Interviewer: The target is a DUF433 domain-containing protein from Streptomyces: MATFPRIVVHAPDAIGGRRVHVDSTILGRATSVRDLVEFFRRAEIPIDEDEIPTTPLIEWRGGGPDVWPAAE

The starting binder is an antibody Fv, numbered sequentially along each chain: VH: QVQLVQSGAEVKKPGASVKVSCKASGYTFLSSSINWMRQAPGQGLEWMGWIYPSDGYITYADKFQGRVTFTLDTSISTAYMELSRLRSDDTAVYYCAREEKTGPYSFIQAAIWGQGTLVTVSS VL: DVVMTQSPLSLPVTLGQPASISCRSSQSVVDVMGNNFLHWYLQKPGQSPQLLIYLASNRYSGVPDRFSGSGSGTDFTLKISRVEAEDVGVYYCMQSLIDPDTFGQGTKLEIK

Predicted structure:
Amino acid sequence: MATFPRIVVHAPDAIGGRRVHVDSTILGRATSVRDLVEFFRRAEIPIDEDEIPTTPLIEWRGGGPDVWPAAE
Amino acid sequence: QVQLVQSGAEVKKPGASVKVSCKASGYTFLSSSINWMRQAPGQGLEWMGWIYPSDGYITYADKFQGRVTFTLDTSISTAYMELSRLRSDDTAVYYCAREEKTGPYSFIQAAIWGQGTLVTVSS
Amino acid sequence: DVVMTQSPLSLPVTLGQPASISCRSSQSVVDVMGNNFLHWYLQKPGQSPQLLIYLASNRYSGVPDRFSGSGSGTDFTLKISRVEAEDVGVYYCMQSLIDPDTFGQGTKLEIK
């Protein structure tokens, strides 16, 4: 069975933002959906901004796509 | 300087299990990943896996998959590593280490290390 | 797994002289933003490892400026401009971009 990339957006934490990885590789820490769009663009992951809230390719932990930490 | 305090040395027989604790000071426990490493006597460092306390996400290194379990007790800011079916070649110092933010958008896994826990496996 | 290869494995140095340690990864450790996820640690005798350099070239808090890191992609170097007695120990490079995190074999620095 072919494996599809698994994107995980972790729960917000006090370090800042939400940790994001694809499979076993770190993409970065996002503070907004805009950061995710930039990470996906640079990693050549074909997920449009419109798809981010609903795509099954993203596992959201500890909060959905509307949950983002305040600026420090 | 060390903010992670580990449980004391253990002596175990082959086939037993060991559970090492790693207590974080203050409220920073839930803000960072906890990595587990080990170092056999006179040898280098080996990564065992990590756990992310904010959401409980776990990765085990393949070598330890099936024998190692990471758990948390968030009420006392403590992470645990349990290694089962011990062999003599599991004799090592076991370390926990936490992630740290080093700038607005930068971080390091394994920035702050515990003091280490010697586990000796002998008959 | 990303293999990290250090050279030399044993480094006797005269006090006050420079030292250089090489680390090579079997594949790129650069993230999508251009950061090199390569870190250097020192394990002094009887102690836990302590962070020296993060993201290839940044000195961690409290690390003397005689320590510097350089390199990118797959080839990295740690330099000590003037070795002091307190620098004795084993130096490890480590990559943290791709699970599992992997360490080099270690370079034992001794005063000769």

How does it sit?

Designer: The structures and outcomes here are all computed, not measured. Heavy CDR2 lies against the target loop around His10, with heavy Asp55 also reaching target Arg61. Heavy Glu99 forms salt bridges with target Arg19 and Arg29. Light CDR1 rests on the target helix at Phe39 and Arg42, while light CDR3 makes backbone hydrogen bonds with target Ser24 and Ile26.

Interviewer: Is the variant with phenylalanine in place of heavy Tyr52 and glutamate in place of heavy Asp55 a stronger binder than the start?

Designer: No, it is predicted to be weaker. Heavy Tyr52 hydrogen-bonds to target Asp13, and heavy Asp55 to target His10, Ala11 and Arg61. Removing a hydroxyl and lengthening the acid may upset that network, but the variant cannot be placed reliably.

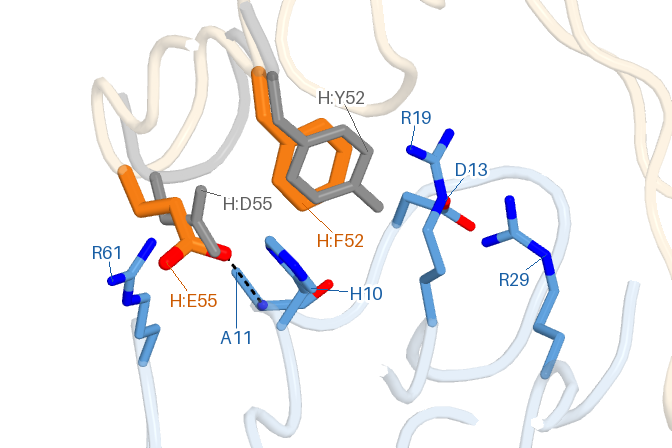
Heavy Phe52 and Glu55 near target His10, Asp13 and Arg61, with old side chains gray, new ones orange and target residues blue. Dashes in these pictures mark polar contacts in a single prediction; a bond that most other predictions lack is treated as absent in the text.

Interviewer: Does glutamate in place of light Asp99 bring about stronger binding?

Designer: Yes, stronger binding is predicted, making this the running best. The backbone bond to target Ser24 persists without the packing there, and heavy Tyr105 gains a hydrogen bond and packing with target Asp35. The local contacts don't explain the improvement.

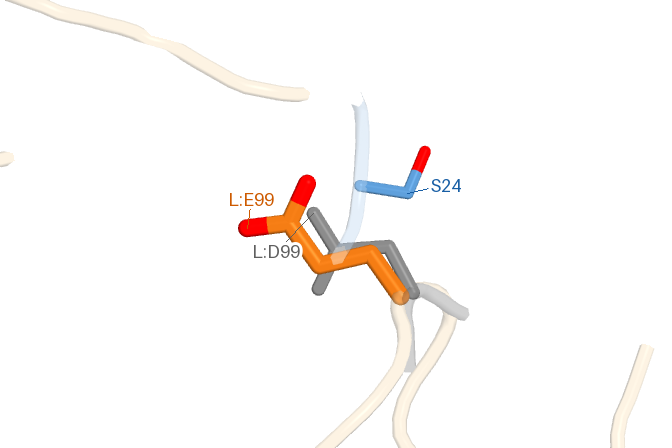
Glutamate in place of light Asp99, beside target Ser24.

Interviewer: Should I expect a boost from lysine in place of heavy Tyr105 and phenylalanine in place of light Asp31?

Designer: No, expect a decline. Heavy Tyr105 lies against target Asp35 and Phe39, while light Asp31 only grazes target Ile26 and Leu27. Losing the tyrosine ring may matter, but the new pose is uncertain and either mutation could be responsible.

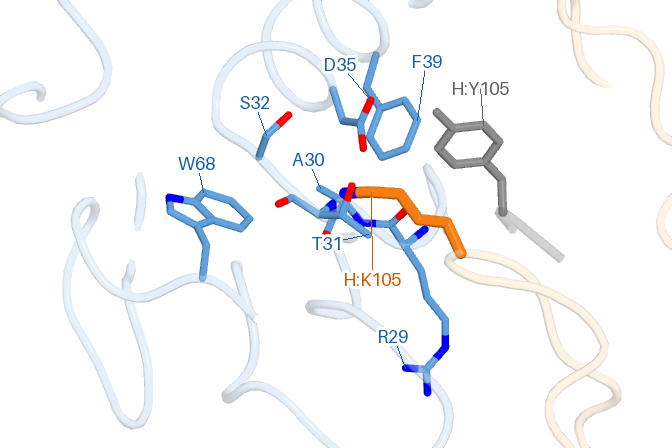
Lysine in place of heavy Tyr105, overlaid on the earlier pose near target Asp35 and Phe39.

Interviewer: Does asparagine in place of light Glu99 disrupt association?

Designer: Yes, severely, in the prediction, and no dependable pose emerges. Both aspartate and glutamate fare better here, so negative charge may help, although their hydrogen bond to target Ser24 uses only backbone.

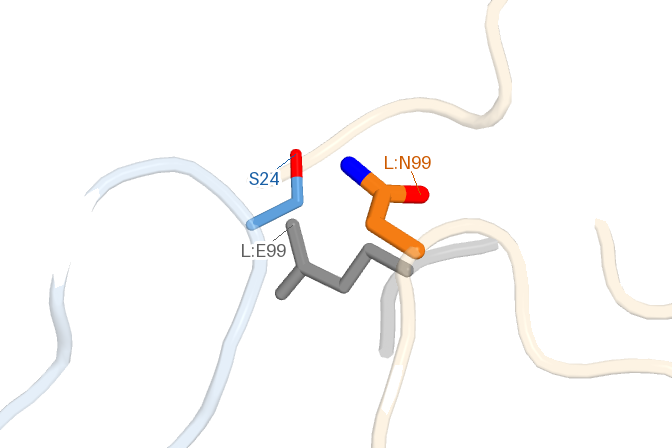
Asparagine in place of light Glu99, overlaid on the earlier pose beside target Ser24.

Interviewer: Do histidine in place of heavy Ser54 and tyrosine in place of light Met33 strengthen the hold?

Designer: No, predicted binding gets far weaker. The serine skims target residues Ala11 to Asp13, and the flexible methionine fits against target Phe39 and Arg42. Rigid rings might crowd either site, though there is no trustworthy structure to show it.

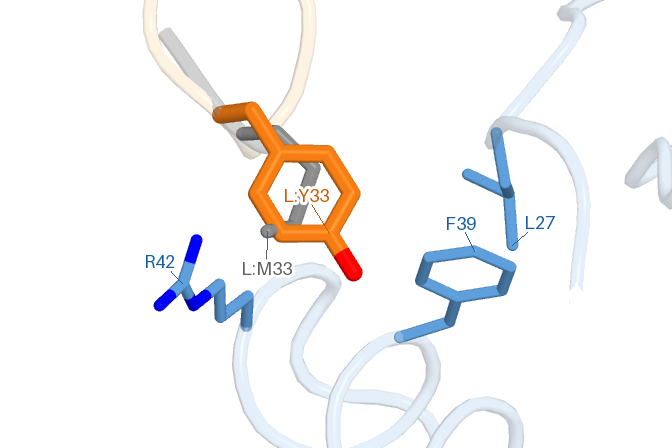
Tyrosine in place of light Met33, near target Leu27, Phe39 and Arg42.

Interviewer: Which way does affinity shift with alanine in place of heavy Ser54 and tryptophan in place of light Phe37?

Designer: Upward, by prediction, and both carry forward. The larger tryptophan reaches hydrophobic target Ile26, where phenylalanine has no lasting contact; the alanine remains peripheral. Heavy Ser33 gains a hydrogen bond to target Arg19, while heavy Tyr52 loses its bond to target Asp13. The new packing is a plausible cause, but neither mutation is isolated.

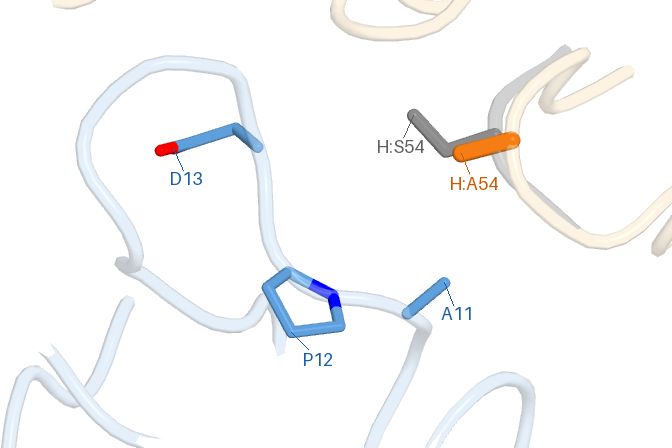
Alanine in place of heavy Ser54, beside target Ala11, Pro12 and Asp13.

Interviewer: Is the variant with glutamate in place of heavy Tyr57 and tyrosine in place of heavy Phe107 stronger than the running best?

Designer: No, it is computed to be far weaker, with its placement unresolved. Heavy Tyr57 covers target Val8, His10, His21 and Arg61, and heavy Phe107 meets target Arg19, Ile26 and Arg29. Burying a new charge or hydroxyl could be costly.

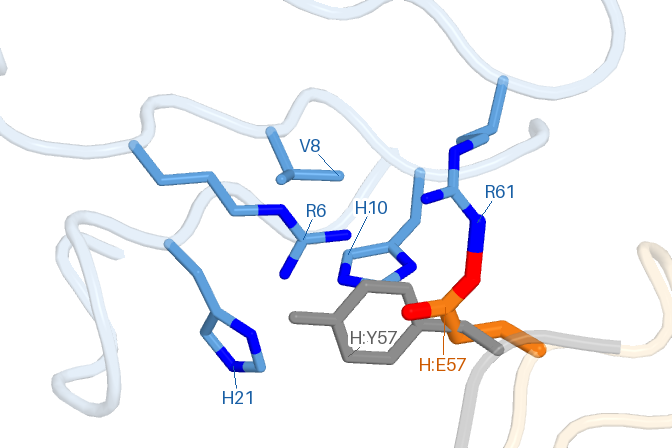
Glutamate in place of heavy Tyr57, near target Val8, His10, His21 and Arg61.

Interviewer: Do proline in place of heavy Lys101 and tyrosine in place of light Asp101 bring stronger binding?

Designer: Yes, modelled binding strengthens, and both join the running best. Proline gives up lysine's salt bridge to target Asp13 but adds nonpolar contact with target Ile15. The tyrosine hydrogen-bonds to target Arg19 from a previously unengaged position, as heavy Ser33 lets go of that arginine. Either mutation could supply the gain.

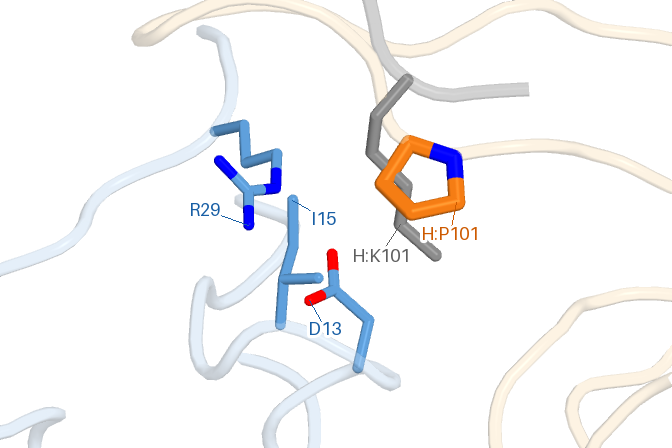
Proline in place of heavy Lys101, among target Asp13, Ile15 and Arg29.

Interviewer: Should I expect leucine in place of heavy Phe107 and valine in place of light Ile98 to boost binding?

Designer: No, expect little change, so neither is kept. Leucine loses target Ile26 but still meets target Arg19 and Arg29, suggesting that a smaller hydrophobe suffices. Valine, like isoleucine, just brushes target Ser24 and Thr25.

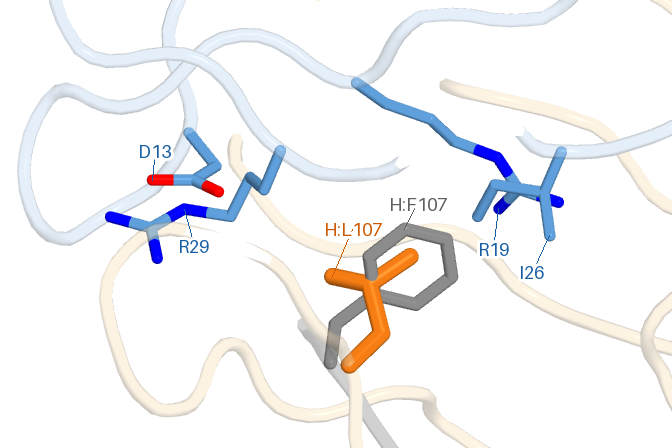
Leucine in place of heavy Phe107, near target Arg19, Ile26 and Arg29.

Interviewer: Do tyrosine in place of light Val32 and threonine in place of light Ile98 disrupt association?

Designer: No, predicted association is about the same, and the running best stands. Tyrosine keeps valine's contacts except target Phe39. Threonine adds hydrogen bonds to target Ser24 and Thr25, while heavy Tyr105 loses its packing against target Asp35. Gains and losses may cancel.

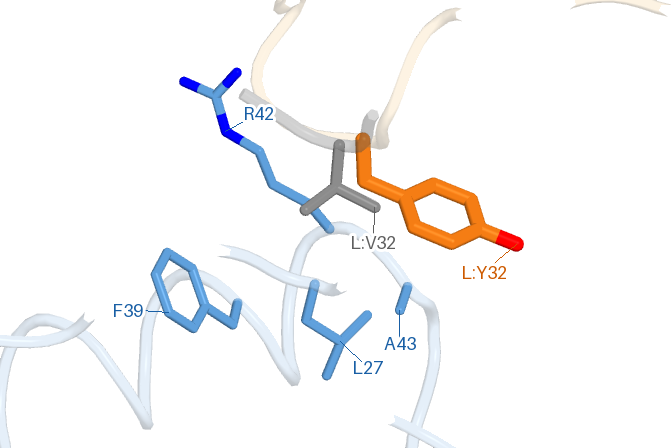
Tyrosine in place of light Val32, near target Leu27, Phe39, Arg42 and Ala43.

Interviewer: Does valine in place of light Ile98, alone, strengthen the hold?

Designer: No, computed binding stays roughly where it is. Valine settles against target Ser24, which isoleucine scarcely reaches, without evident benefit, so isoleucine stays.

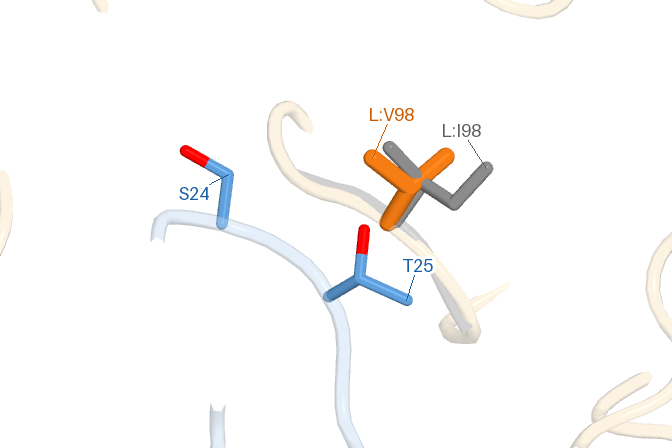
Valine in place of light Ile98, beside target Ser24 and Thr25.

Interviewer: Predict how affinity shifts with alanine in place of heavy Tyr105 and glutamine in place of light Glu99.

Designer: Downward; it is expected to drop. Alanine loses the packing against target Asp35 and Phe39 and a backbone bond to target Arg29, and heavy Pro101 loses contacts too. Glutamine preserves the backbone bond to target Ser24. The missing ring is a likely contributor, though the missing charge may also count.

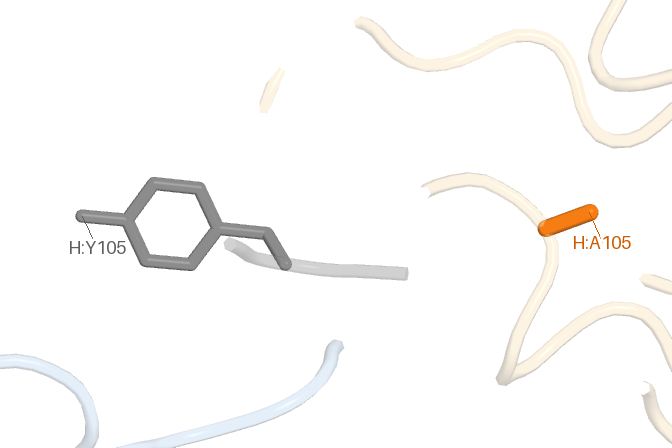
Alanine in place of heavy Tyr105, with the old binder overlaid on the new pose and no target residue close enough to draw.

Interviewer: Is the variant with isoleucine in place of heavy Asp55 a stronger binder?

Designer: No, it is predicted to be much weaker. Isoleucine still touches target Ala11 and Arg61, but the position loses its hydrogen bonds to those residues and target His10, along with the salt bridge. This single mutation suggests that the site needs aspartate's polar chemistry.

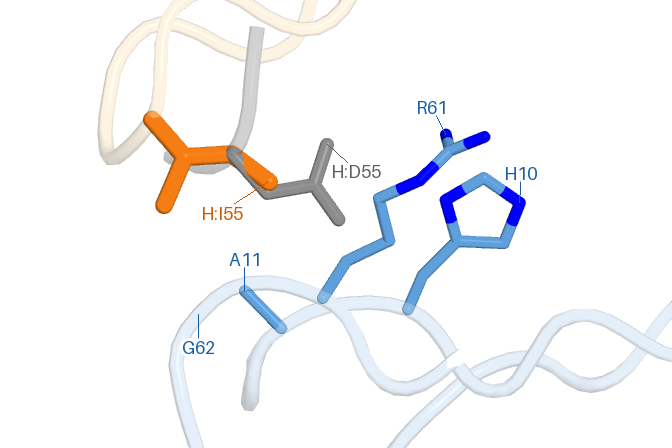
Isoleucine in place of heavy Asp55, near target His10, Ala11 and Arg61.

Interviewer: Do leucine in place of heavy Tyr57 and tyrosine in place of heavy Gly103 bring stronger binding?

Designer: No, modelled binding about matches the running best, which stays. Leucine retains target His10 and Arg61 but loses target Val8 and His21, and heavy Asp55 loses its salt bridge. The new tyrosine trades glycine's backbone bond to target Arg29 for packing and a hydrogen bond at target Ile15, perhaps compensating.

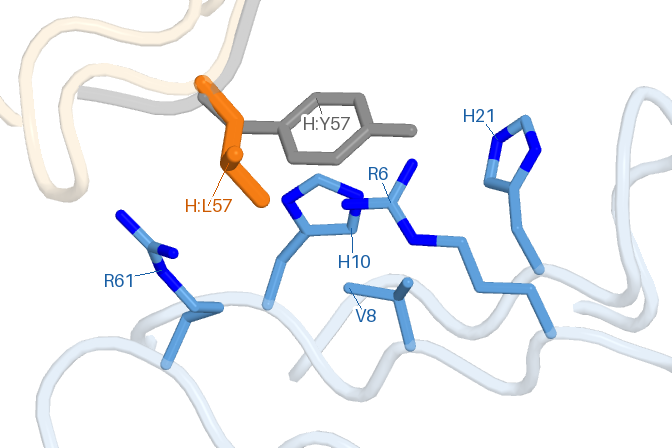
Leucine in place of heavy Tyr57, near target Val8, His10, His21 and Arg61.

Interviewer: Should I expect a boost from glutamine in place of heavy Tyr57?

Designer: No, expect no real change, so tyrosine remains. Glutamine touches target His10 and hydrogen-bonds to target Arg61, while heavy Asp55 again loses its salt bridge. Apparently neither the ring nor that bridge is indispensable.

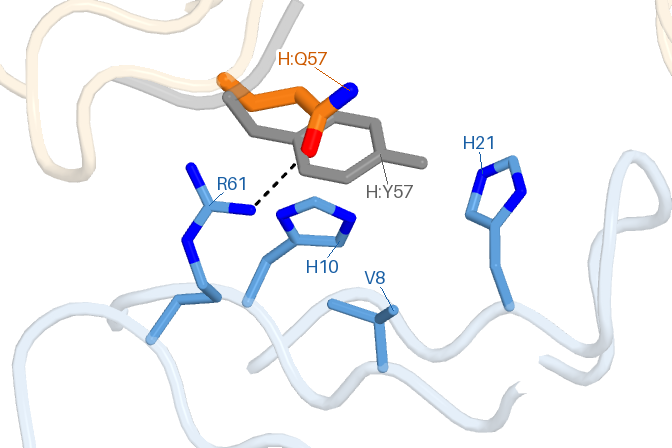
Glutamine in place of heavy Tyr57, near target Val8, His10, His21 and Arg61.

Interviewer: Do tryptophan in place of heavy Pro101 and arginine in place of light Met33 disrupt association?

Designer: Yes, a large disruption is predicted. Tryptophan loses target Ile15, arginine loses target Glu38 and Arg42, and light Tyr101 no longer bonds to target Arg19. Excess bulk in heavy CDR3, or repulsion from target Arg42, could explain it.

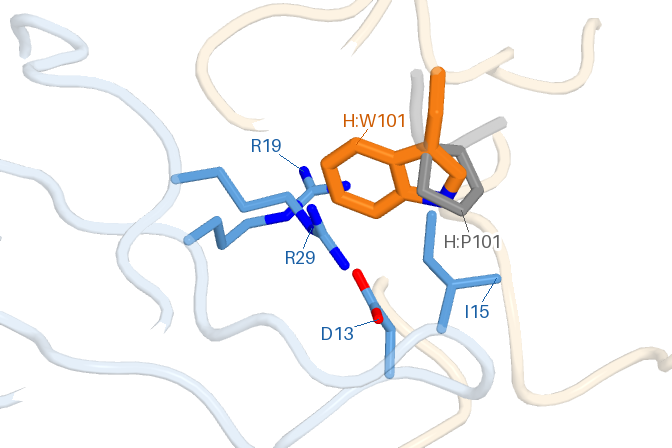
Tryptophan in place of heavy Pro101, near target Asp13, Ile15, Arg19 and Arg29.

Interviewer: Does valine in place of heavy Asp55 strengthen the hold?

Designer: No, computed binding gets far weaker. Valine rests against target Ala11 and Gly62 and makes none of aspartate's hydrogen bonds. As with isoleucine, nonpolar packing seems a poor substitute.

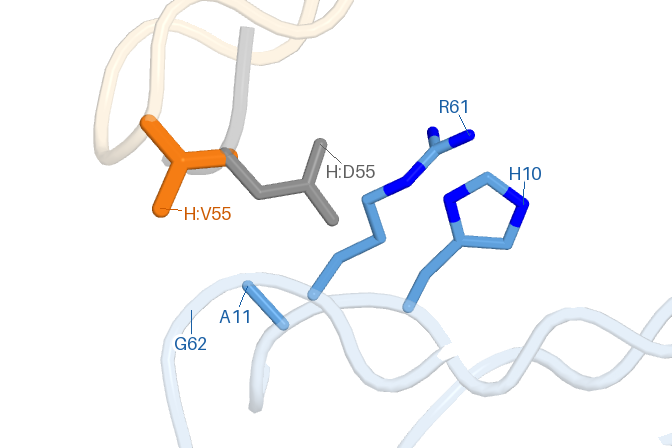
Valine in place of heavy Asp55, near target His10, Ala11, Arg61 and Gly62.

Interviewer: Which way does affinity move with methionine in place of light Val32 and tyrosine in place of light Ile98?

Designer: Sharply downward, in the prediction. Methionine keeps target Arg42 and Ala43 but loses the hydrophobic target pair Leu27 and Phe39. Tyrosine lies against target Thr25, where isoleucine hardly touches. Lost packing or added bulk may be responsible.

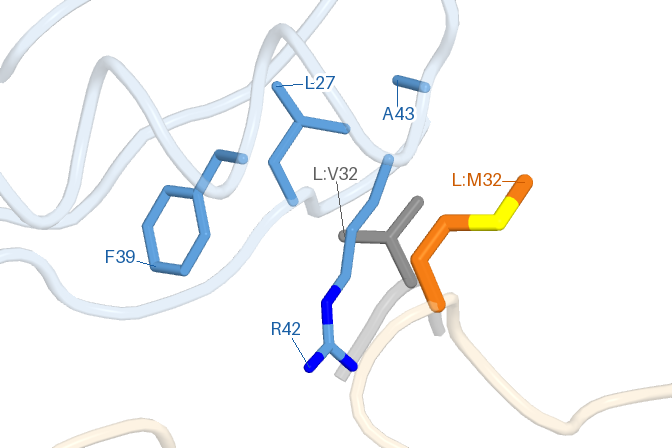
Methionine in place of light Val32, near target Leu27, Phe39, Arg42 and Ala43.

Interviewer: Which design is best overall?

Designer: The one with heavy Ala54 and Pro101 and light Trp37, Glu99 and Tyr101, predicted to bind far better than the start: VH: QVQLVQSGAEVKKPGASVKVSCKASGYTFLSSSINWMRQAPGQGLEWMGWIYPADGYITYADKFQGRVTFTLDTSISTAYMELSRLRSDDTAVYYCAREEPTGPYSFIQAAIWGQGTLVTVSS VL: DVVMTQSPLSLPVTLGQPASISCRSSQSVVDVMGNNWLHWYLQKPGQSPQLLIYLASNRYSGVPDRFSGSGSGTDFTLKISRVEAEDVGVYYCMQSLIEPYTFGQGTKLEIK

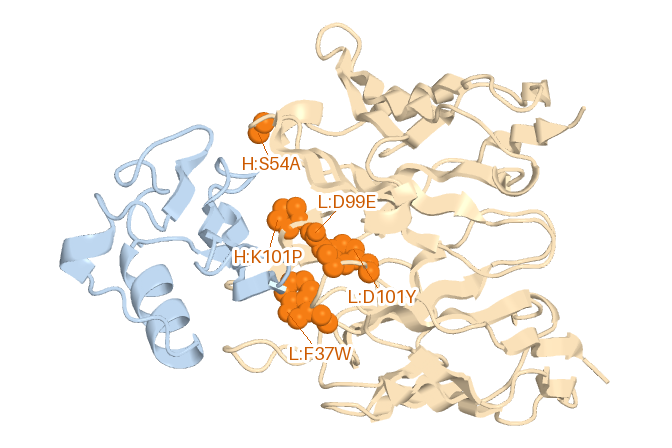
The final complex, with the target pale blue, the binder pale orange and side chains that differ from the start as orange spheres.

Interviewer: What does this target want from a binder?

Designer: Most clearly, the predictions favor aspartate at heavy 55, hydrogen-bonding to target His10, Ala11 and Arg61. They also favor an acid at light 99, preferably glutamate, although the contacts don't say why.

Paired mutations give less certain support for compact heavy Pro101 against target Ile15, aromatic heavy Tyr105 on the target helix, light Trp37 against target Ile26 and light Tyr101 bonding to target Arg19. Nonpolar light Val32 and Met33 appear to suit the patch around target Phe39.

There is some latitude: heavy 57 accepts glutamine, light 98 accepts valine, and heavy 107 appears to accept leucine. The predictions argue against branched hydrophobes at heavy 55 and asparagine at light 99 and, more tentatively, against tryptophan at heavy 101, tyrosine or arginine at light 33, and removing the ring at heavy 105.